A binder for this monooxygenase faces a problem of mixed chemistry. The site spans strands, loops and a short stretch of helix, where greasy side chains lie among charged groups and exposed backbone. Covering the nonpolar parts releases water favorably, but each polar group buried along the way needs a new partner.

The target sequence is: MSATAANVYIALQNNDDTRPIIDAITEANPHAVVSQFPAMVKIDAPGHLTIVRELVAGKLGRDWDLQEIHLNLISLCGNIDEDEDAFTLRWNA

The starting binder, a nanobody, is: QVQLVETGGGLVQPGGSLRLSCTASGFTFSNAYMHWVRQAPGKGLEWLSGIYPDGSNTFYADSVKGRFTISRDNAKNTLYLQMNSLQPDDTAVYFCAKFAWNDNSYAEDYWGQGTQVTVSS

This is the structural model for those sequences.
């Protein structure tokens, strides 16, 4: 079945440590909709949402391991497809 | 269909405590990330707390950290929020929420009708 209209999302704590990560996610996913709360940011996208390691590292100004995302990961929805370069949430991989 | 029902609200004096409950149906509760959110009169939604499906990890907004405790009982399909040291600024409608989508429809968060908490002397 093609579930092309279904959204995925990631929700992260919103603080000084995560701001560069959120900026990188927003830049990589121009189709995404960002909902800001005082302490949380929820990023929704139809079909897929990709976190690009090098873009996050560039925003942070240091090396960044994709596994560090879990330190601030409040919740998510979608199938996780992860390699050393990117963390992708999607349906129907 | 997903149904979330909040109970336990009421009127308390400053410094008081309340325990909110949220009973869930229509989905596999033990697989879901769950959250508490509130809306004060005339304000937008404020995320307060989240908990992993198995209860292994919890998160809190700084505004409630140390005063509120999220927990869940997966055997009872129930989410809890223990609220201590309540202040007038905690006055709001409190909602439990499930953010995940589980079908092809447009993405909307699921939350109940809420329970009113009023902190007043």
């Amino acid at each position: 079945m093609s579930a092309t209209a279904a959204n995925v999302y990631i929700a992260l704590q919103n603080n000084d440590d995560t701001r560069p990560i959120i900026d990188a996610i927003t830049e990589a996913n121009p189709h995404a909709v960002v909902s800001q709360f005082p302490a949380m940011v929820k990023i929704d996208a139809p079909g897929h949402l990709t976190i690009v390691r090098e873009l996050v590292a560039g925003k942070l100004g240091r090396d960044w391991d994709l596994q560090e995302i879990h330190l601030n990961l409040i919740s998510l929805c979608g199938n996780i497809d992860e390699d050393e370069d990117a963390f992708t949430l999607r349906w129907n991989a | 269909q997903v149904q979330l029902v909040e109970t336990g609200g009421g009127l308390v004096q400053p410094g008081g405590s309340l325990r909110l409950s949220c009973t869930a149906s229509g989905f596999t509760f033990s697989n879901a990330y769950m959250h508490w959110v509130r809306q004060a009169p005339g304000k937008g939604l404020e995320w307060l707390s989240g908990i992993y499906p198995d209860g292994s990890n919890t998160f809190y907004a700084d505004s409630v950290k140390g005063r509120f405790t999220i927990s869940r009982d997966n055997a009872k399909n129930t989410l809890y929020l223990q609220m201590n040291s309540l202040q007038p600024d905690d006055t709001a409608v409190y909602f439990c929420a499930k953010f995940a989508w589980n079908d092809n429809s447009y993405a909307e968060d699921y939350w109940g009708q809420g329970t009113q908490v009023t902190v007043s002397s």

All structures and changes in binding described here come from computation, not measurement. Residues are numbered sequentially along each chain, without an antibody scheme. Each step makes one or more swaps in the incumbent, the best binder so far, and is judged against it.

Under Y33L/H35Y, the first step, the predicted affinity moves downward. In the starting binder's CDR1, Tyr33 rests against target Ser75 and His35 hydrogen bonds to the same serine. The variant has no reliable modelled placement, so its contacts are unknown. Losing a flat ring at one position or crowding a hydrogen bond at the other could be responsible.

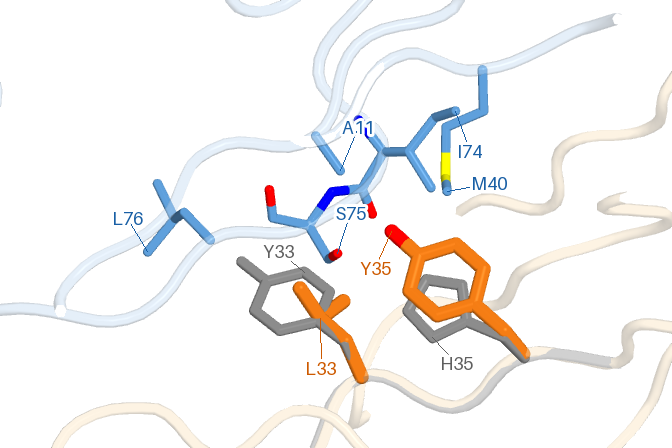
H35Y/Y33L on the incumbent's pose near target Ile74, Ser75 and Leu76, with old side chains gray, new ones orange and target residues blue. In every panel, a dashed line is a polar contact in that particular model; the text follows the consensus of the predictions, so the two can differ.

Against the target, the Y33H/W101F/N104I variant is predicted to perform worse than the incumbent. Besides altering the ring beside target Ser75, it shrinks CDR3's Trp101, which lies against target Asn7, Tyr9 and Asp44, and makes the binder's peripheral Asn104 greasy. No dependable pose emerges, and the blame cannot be divided.

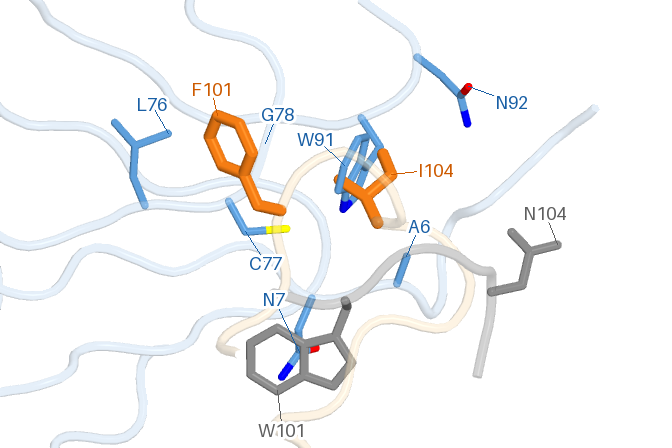
W101F/N104I on the incumbent's pose, near target Ala6, Asn7, Cys77 and Trp91.

The Y52S/D103A swaps compromise predicted affinity. Tyr52 in CDR2 hydrogen bonds to the backbone of target Leu73, whereas Asp103 in CDR3 only grazes target Ala6. Serine keeps a hydroxyl but probably cannot reach as far, although the variant's placement is too uncertain to confirm this.

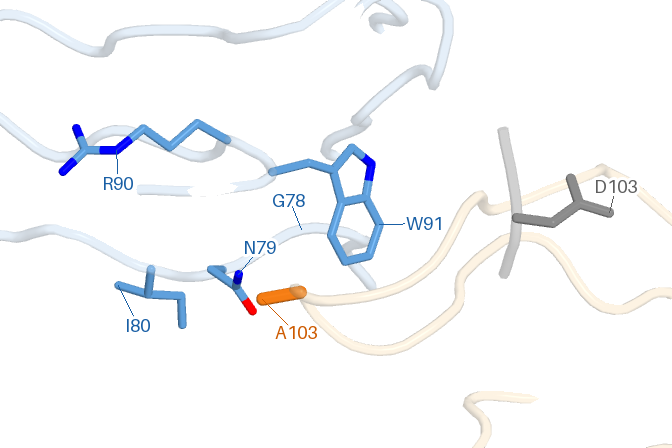
D103A on the incumbent's pose, near target Asn79, Arg90 and Trp91.

Y33W/D103I/N104V pushes computed binding downward. A larger ring replaces the tyrosine beside target Ser75, and two polar CDR3 residues that skim the target's N-terminal segment become hydrophobic. Such side chains generally pay off only when buried, and the model finds no convincing arrangement that would show whether they are.

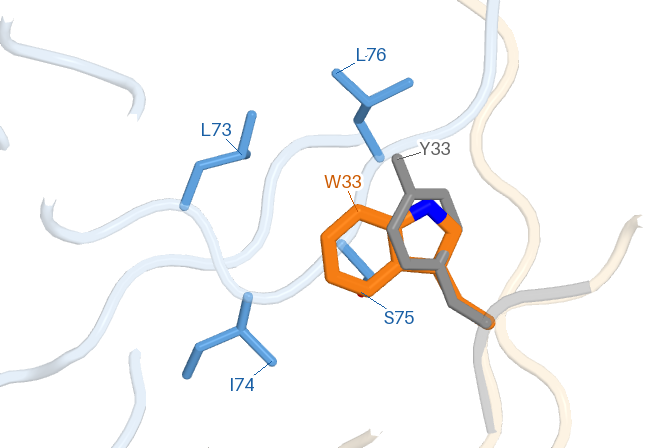
Y33W on the incumbent's pose, beside target Leu73 through Leu76.

Under D109S, the expected affinity falls. Asp109 in CDR3 forms a salt bridge with target Lys42, which a short, neutral serine cannot reproduce. The variant cannot be placed with confidence, but because the swap stands alone, the lost charge pair is a reasonable explanation.

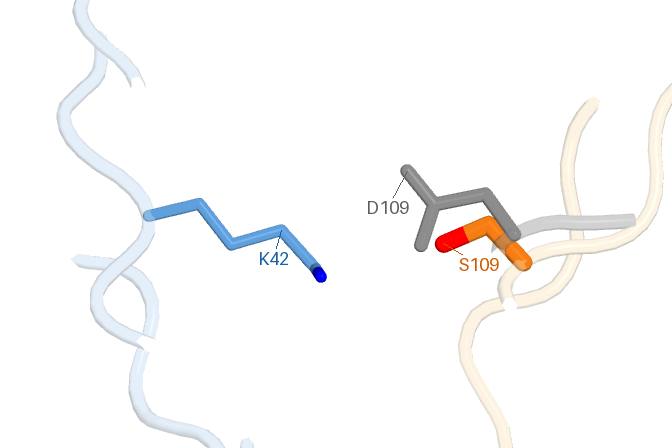
D109S on the incumbent's pose, opposite target Lys42.

The Y33H/Y52V/F99E variant performs worse than the incumbent in the prediction. Phe99 in CDR3 lies against target Tyr9, Met40 and Lys42. Glutamate might pair with the lysine, but it is a poor partner for the other two. The binder also gives up both tyrosines facing target Leu73 and Ser75, and without a trustworthy pose the causes stay entangled.

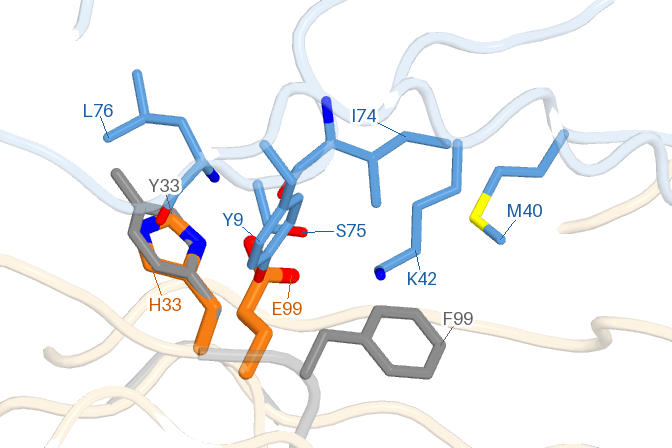
F99E/Y33H on the incumbent's pose, near target Tyr9, Met40, Lys42 and Ser75.

The N104G swap leaves predicted affinity about where it was. The binder's Asn104 brushes target Ser2, Ala5 and Ala6, and glycine makes similarly faint contact with target Ala5, Ala6 and Trp91. This side chain appears to contribute little, and the swap is not kept.

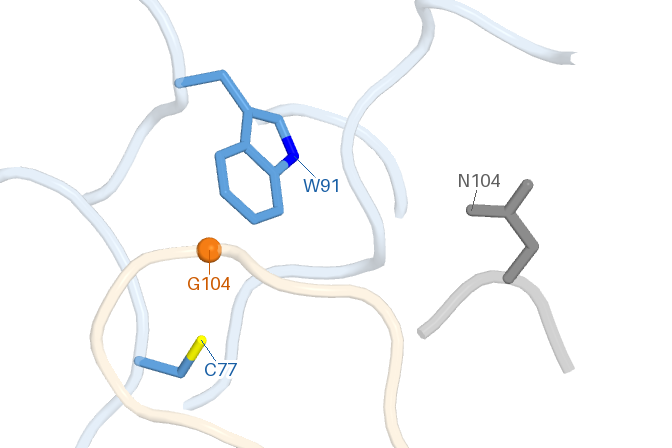
N104G near target Cys77 and Trp91, with the old binder laid onto the new pose.

Basically, Y33W/Y52G/F99L pushes modelled binding downward. It alters three aromatic contacts at once, enlarging the ring at target Ser75, deleting the side chain that reaches target Leu73, and removing the ring against target Tyr9 and Met40. No reliable complex results, and the starting design remains the incumbent.

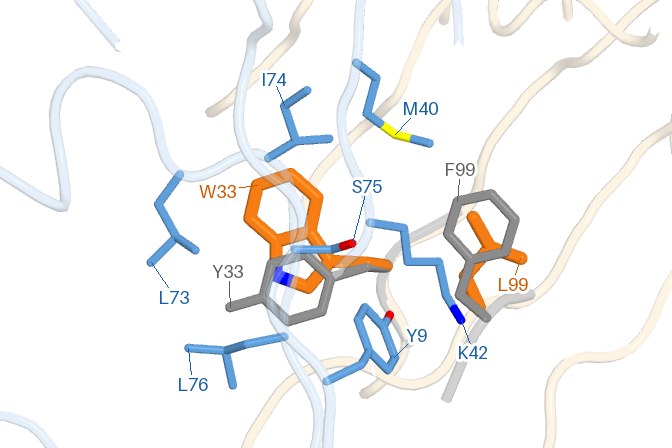
F99L/Y33W on the incumbent's pose, near target Tyr9, Met40, Leu73 and Ser75.

Under W101D, the predicted affinity moves upward. The binder's Trp101 lay against target Asn7, Tyr9 and Asp44, while the aspartate merely grazes target Cys77, so its own contacts do not explain the gain. Perhaps the bulky indole suited that rather polar patch poorly, or kept CDR3 from settling. The variant becomes the incumbent.

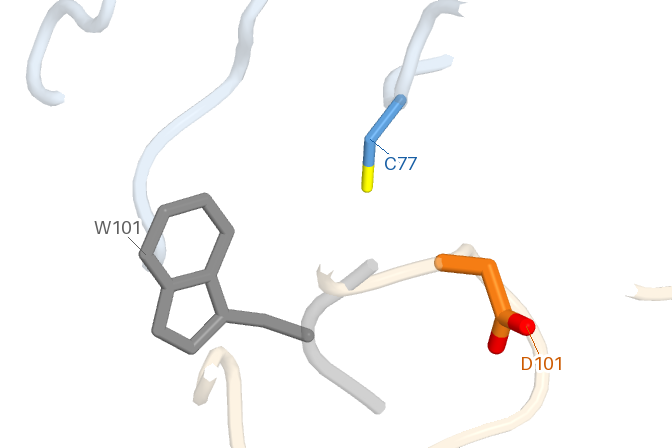
W101D near target Cys77, with the old binder laid onto the new pose.

Against the target, F99D/A100I/N102S is predicted to perform far worse than this new incumbent. Before the swaps, the binder's Ala100 backbone hydrogen bonds to target Tyr9, and its Asn102 to the backbone of target Gly78. Putting a carboxylate in place of the neighboring Phe99, beside target Met40, is plausibly costly, but the variant has no credible pose and any of the three swaps may contribute.

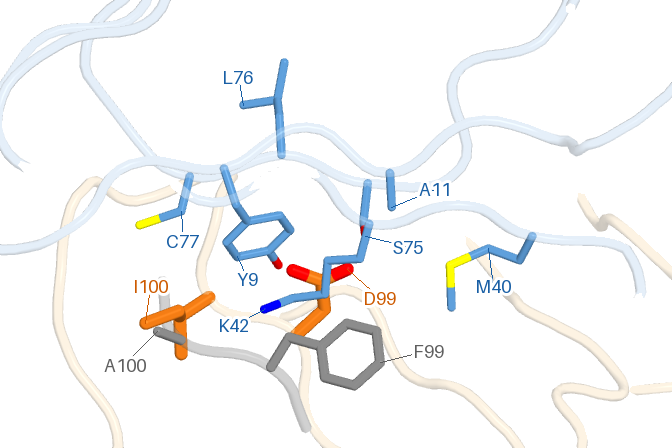
F99D/A100I on the incumbent's pose, near target Tyr9, Met40, Lys42 and Cys77.

The N57R/S105P swaps boost computed affinity. Neither original residue has a steady partner on the target. Now Arg57 in CDR2 hydrogen bonds to the backbone of target His70, and Pro105 in CDR3 nestles against target Ala6 and Trp91. Arginine offers a donor with long reach, while proline supplies a nonpolar ring and may stiffen the loop. Together they apparently outweigh the loss of the Ala100 backbone bond and of framework Leu45's contact with target Phe37. Both are carried forward.

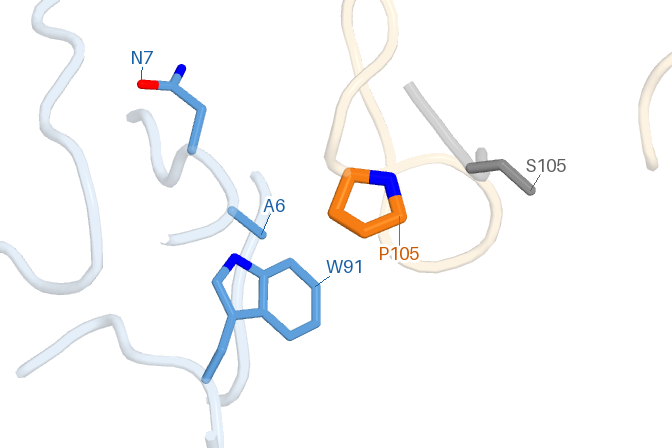
S105P near target Ala6, Asn7 and Trp91, with the old binder laid onto the new pose.

Y33F/A100V/N102R pushes predicted binding sharply upward. The binder's Phe33 still covers target Ser75, and Val100 presses on target Tyr9, which alanine only brushed. Arg102 retains the bond to the target's Gly78 backbone and the contact with its Trp91, and adds a hydrogen bond to its Asn79. Framework Leu45, Trp47 and Trp111 also close around target Phe37, suggesting that the whole domain seats better. All three swaps enter the incumbent, though this step cannot apportion the credit.

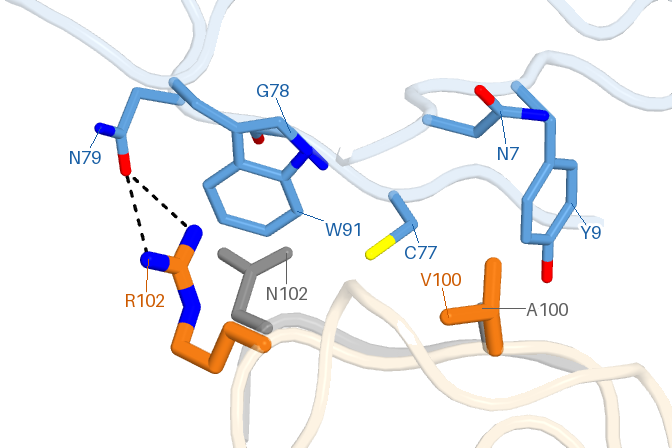
N102R/A100V with target Tyr9, Gly78, Asn79 and Trp91.

Under R57L/V100K/Y106D, the expected affinity drops steeply. Leu57 cannot hydrogen bond to target His70, and Asp106 abandons the contacts that the CDR3 tyrosine made with target Thr4 and Ala6. Lys100 touches target Asn7, Tyr9 and Cys77, but none offers it a countercharge. The binder's Arg102 also lets go of target Asn79 and Trp91. New contacts with target Gln13 and Leu76 evidently do not compensate.

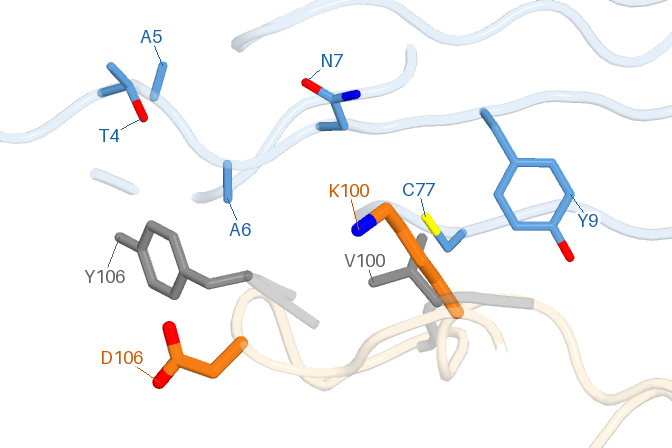
V100K/Y106D with target Thr4, Ala6, Asn7, Tyr9 and Cys77.

The F33Y/R102N variant is computed to perform worse than the incumbent. It restores two earlier residues while retaining Val100. Asn102 still reaches target Gly78 and Trp91 but lacks the bond to target Asn79, and framework Trp111 parts from target Phe37. A new backbone bond between binder Pro105 and target Asn7 does not rescue it. Valine alone thus seems insufficient to account for the earlier large gain.

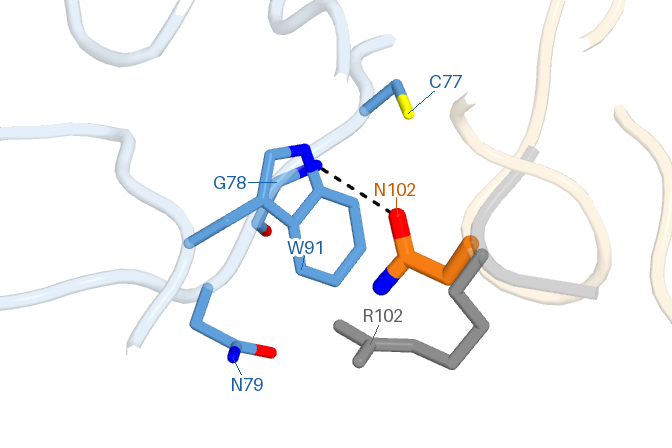
R102N with target Cys77, Gly78, Asn79 and Trp91.

The F33Y swap by itself compromises predicted affinity. Either ring lies against target Ser75, so the contacts do not distinguish them. The only chemical difference is a hydroxyl, which may be partly buried without a good partner. This isolates a preference for Phe33, and it leaves open how much Arg102 mattered in the preceding step.

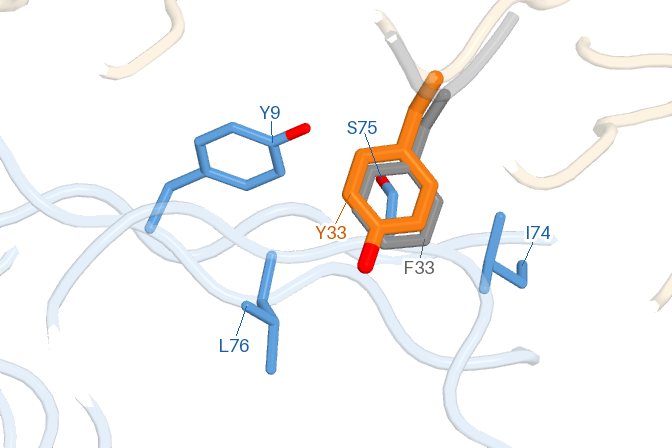
F33Y with target Tyr9, Ile74, Ser75 and Leu76.

Basically, R57Y pushes modelled binding far downward. The arginine's hydrogen bond to the backbone of target His70 gives way to a glancing touch. A flexible, positively charged donor probably suits a backbone carbonyl in this helical stretch much better than a rigid phenol does. That reading also fits asparagine and leucine, neither of which makes steady contact from this position.

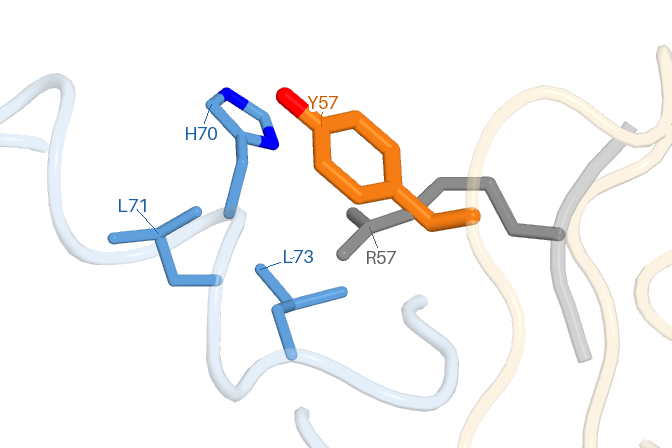
R57Y with target His70, Leu71 and Leu73.

Under F99L/V100E/Y106F, the predicted affinity falls a long way. In CDR3, Leu99 keeps target Tyr9 and Lys42 but loses Met40, Glu100 brings its negative charge near target Asp44, and Phe106 only skims target Thr4. Framework Leu45 and Trp47 leave target Phe37, and Arg102 loses its bond to target Asn79, despite added contacts with target Pro38 and Leu76. Repulsion and looser packing are both plausible causes, and the incumbent stands.

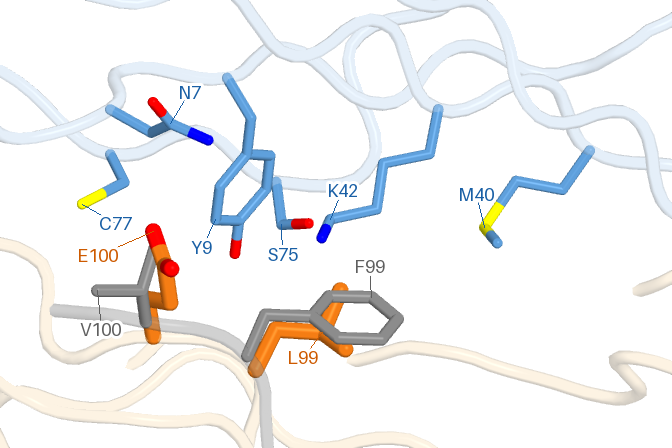
F99L/V100E with target Tyr9, Met40, Lys42 and Cys77.

The best design of the series carries Y33F/N57R/A100V/W101D/N102R/S105P. It is predicted to bind far better than the start, and its interface is modelled with confidence.

Its sequence is: QVQLVETGGGLVQPGGSLRLSCTASGFTFSNAFMHWVRQAPGKGLEWLSGIYPDGSRTFYADSVKGRFTISRDNAKNTLYLQMNSLQPDDTAVYFCAKFVDRDNPYAEDYWGQGTQVTVSS

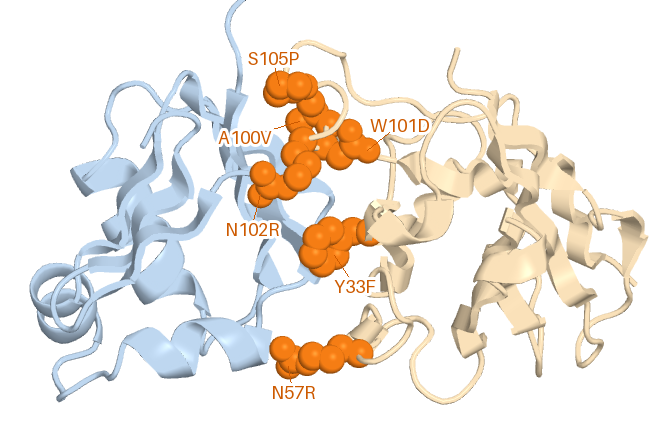
The whole final complex, with the target pale blue, the binder pale orange and side chains that differ from the start as orange spheres.

For this target, the predictions favor a nonpolar center over the strands. Binder position 33 prefers phenylalanine to tyrosine against target Ser75, Phe99 spans target Tyr9, Met40 and Lys42, and a compact, uncharged Val100 adjoins target Tyr9. The modelled interface extends through framework Leu45, Trp47 and Trp111 around target Phe37, and through binder Phe59 over target Asn72 to Ile74, although these positions are never varied.

Around that center, the predictions favor polar side chains long enough to reach a definite partner. Single swaps support Arg57 at the target's His70 backbone and Asp109 opposite its Lys42. Support is less direct for the hydrogen bonds of binder His35, Tyr52 and Arg102, and for the rings of Pro105 and Tyr106 near target Ala6, because these change only in combination. Binder position 101 does better with aspartate than with tryptophan despite touching less, and position 104 tolerates glycine.

The changes to avoid, judging partly from combined swaps, are charge at binder positions 99 and 100, loss of the rings at 33, 52 and 99, and replacements that cannot keep the backbone bond at 57 or the salt bridge at 109.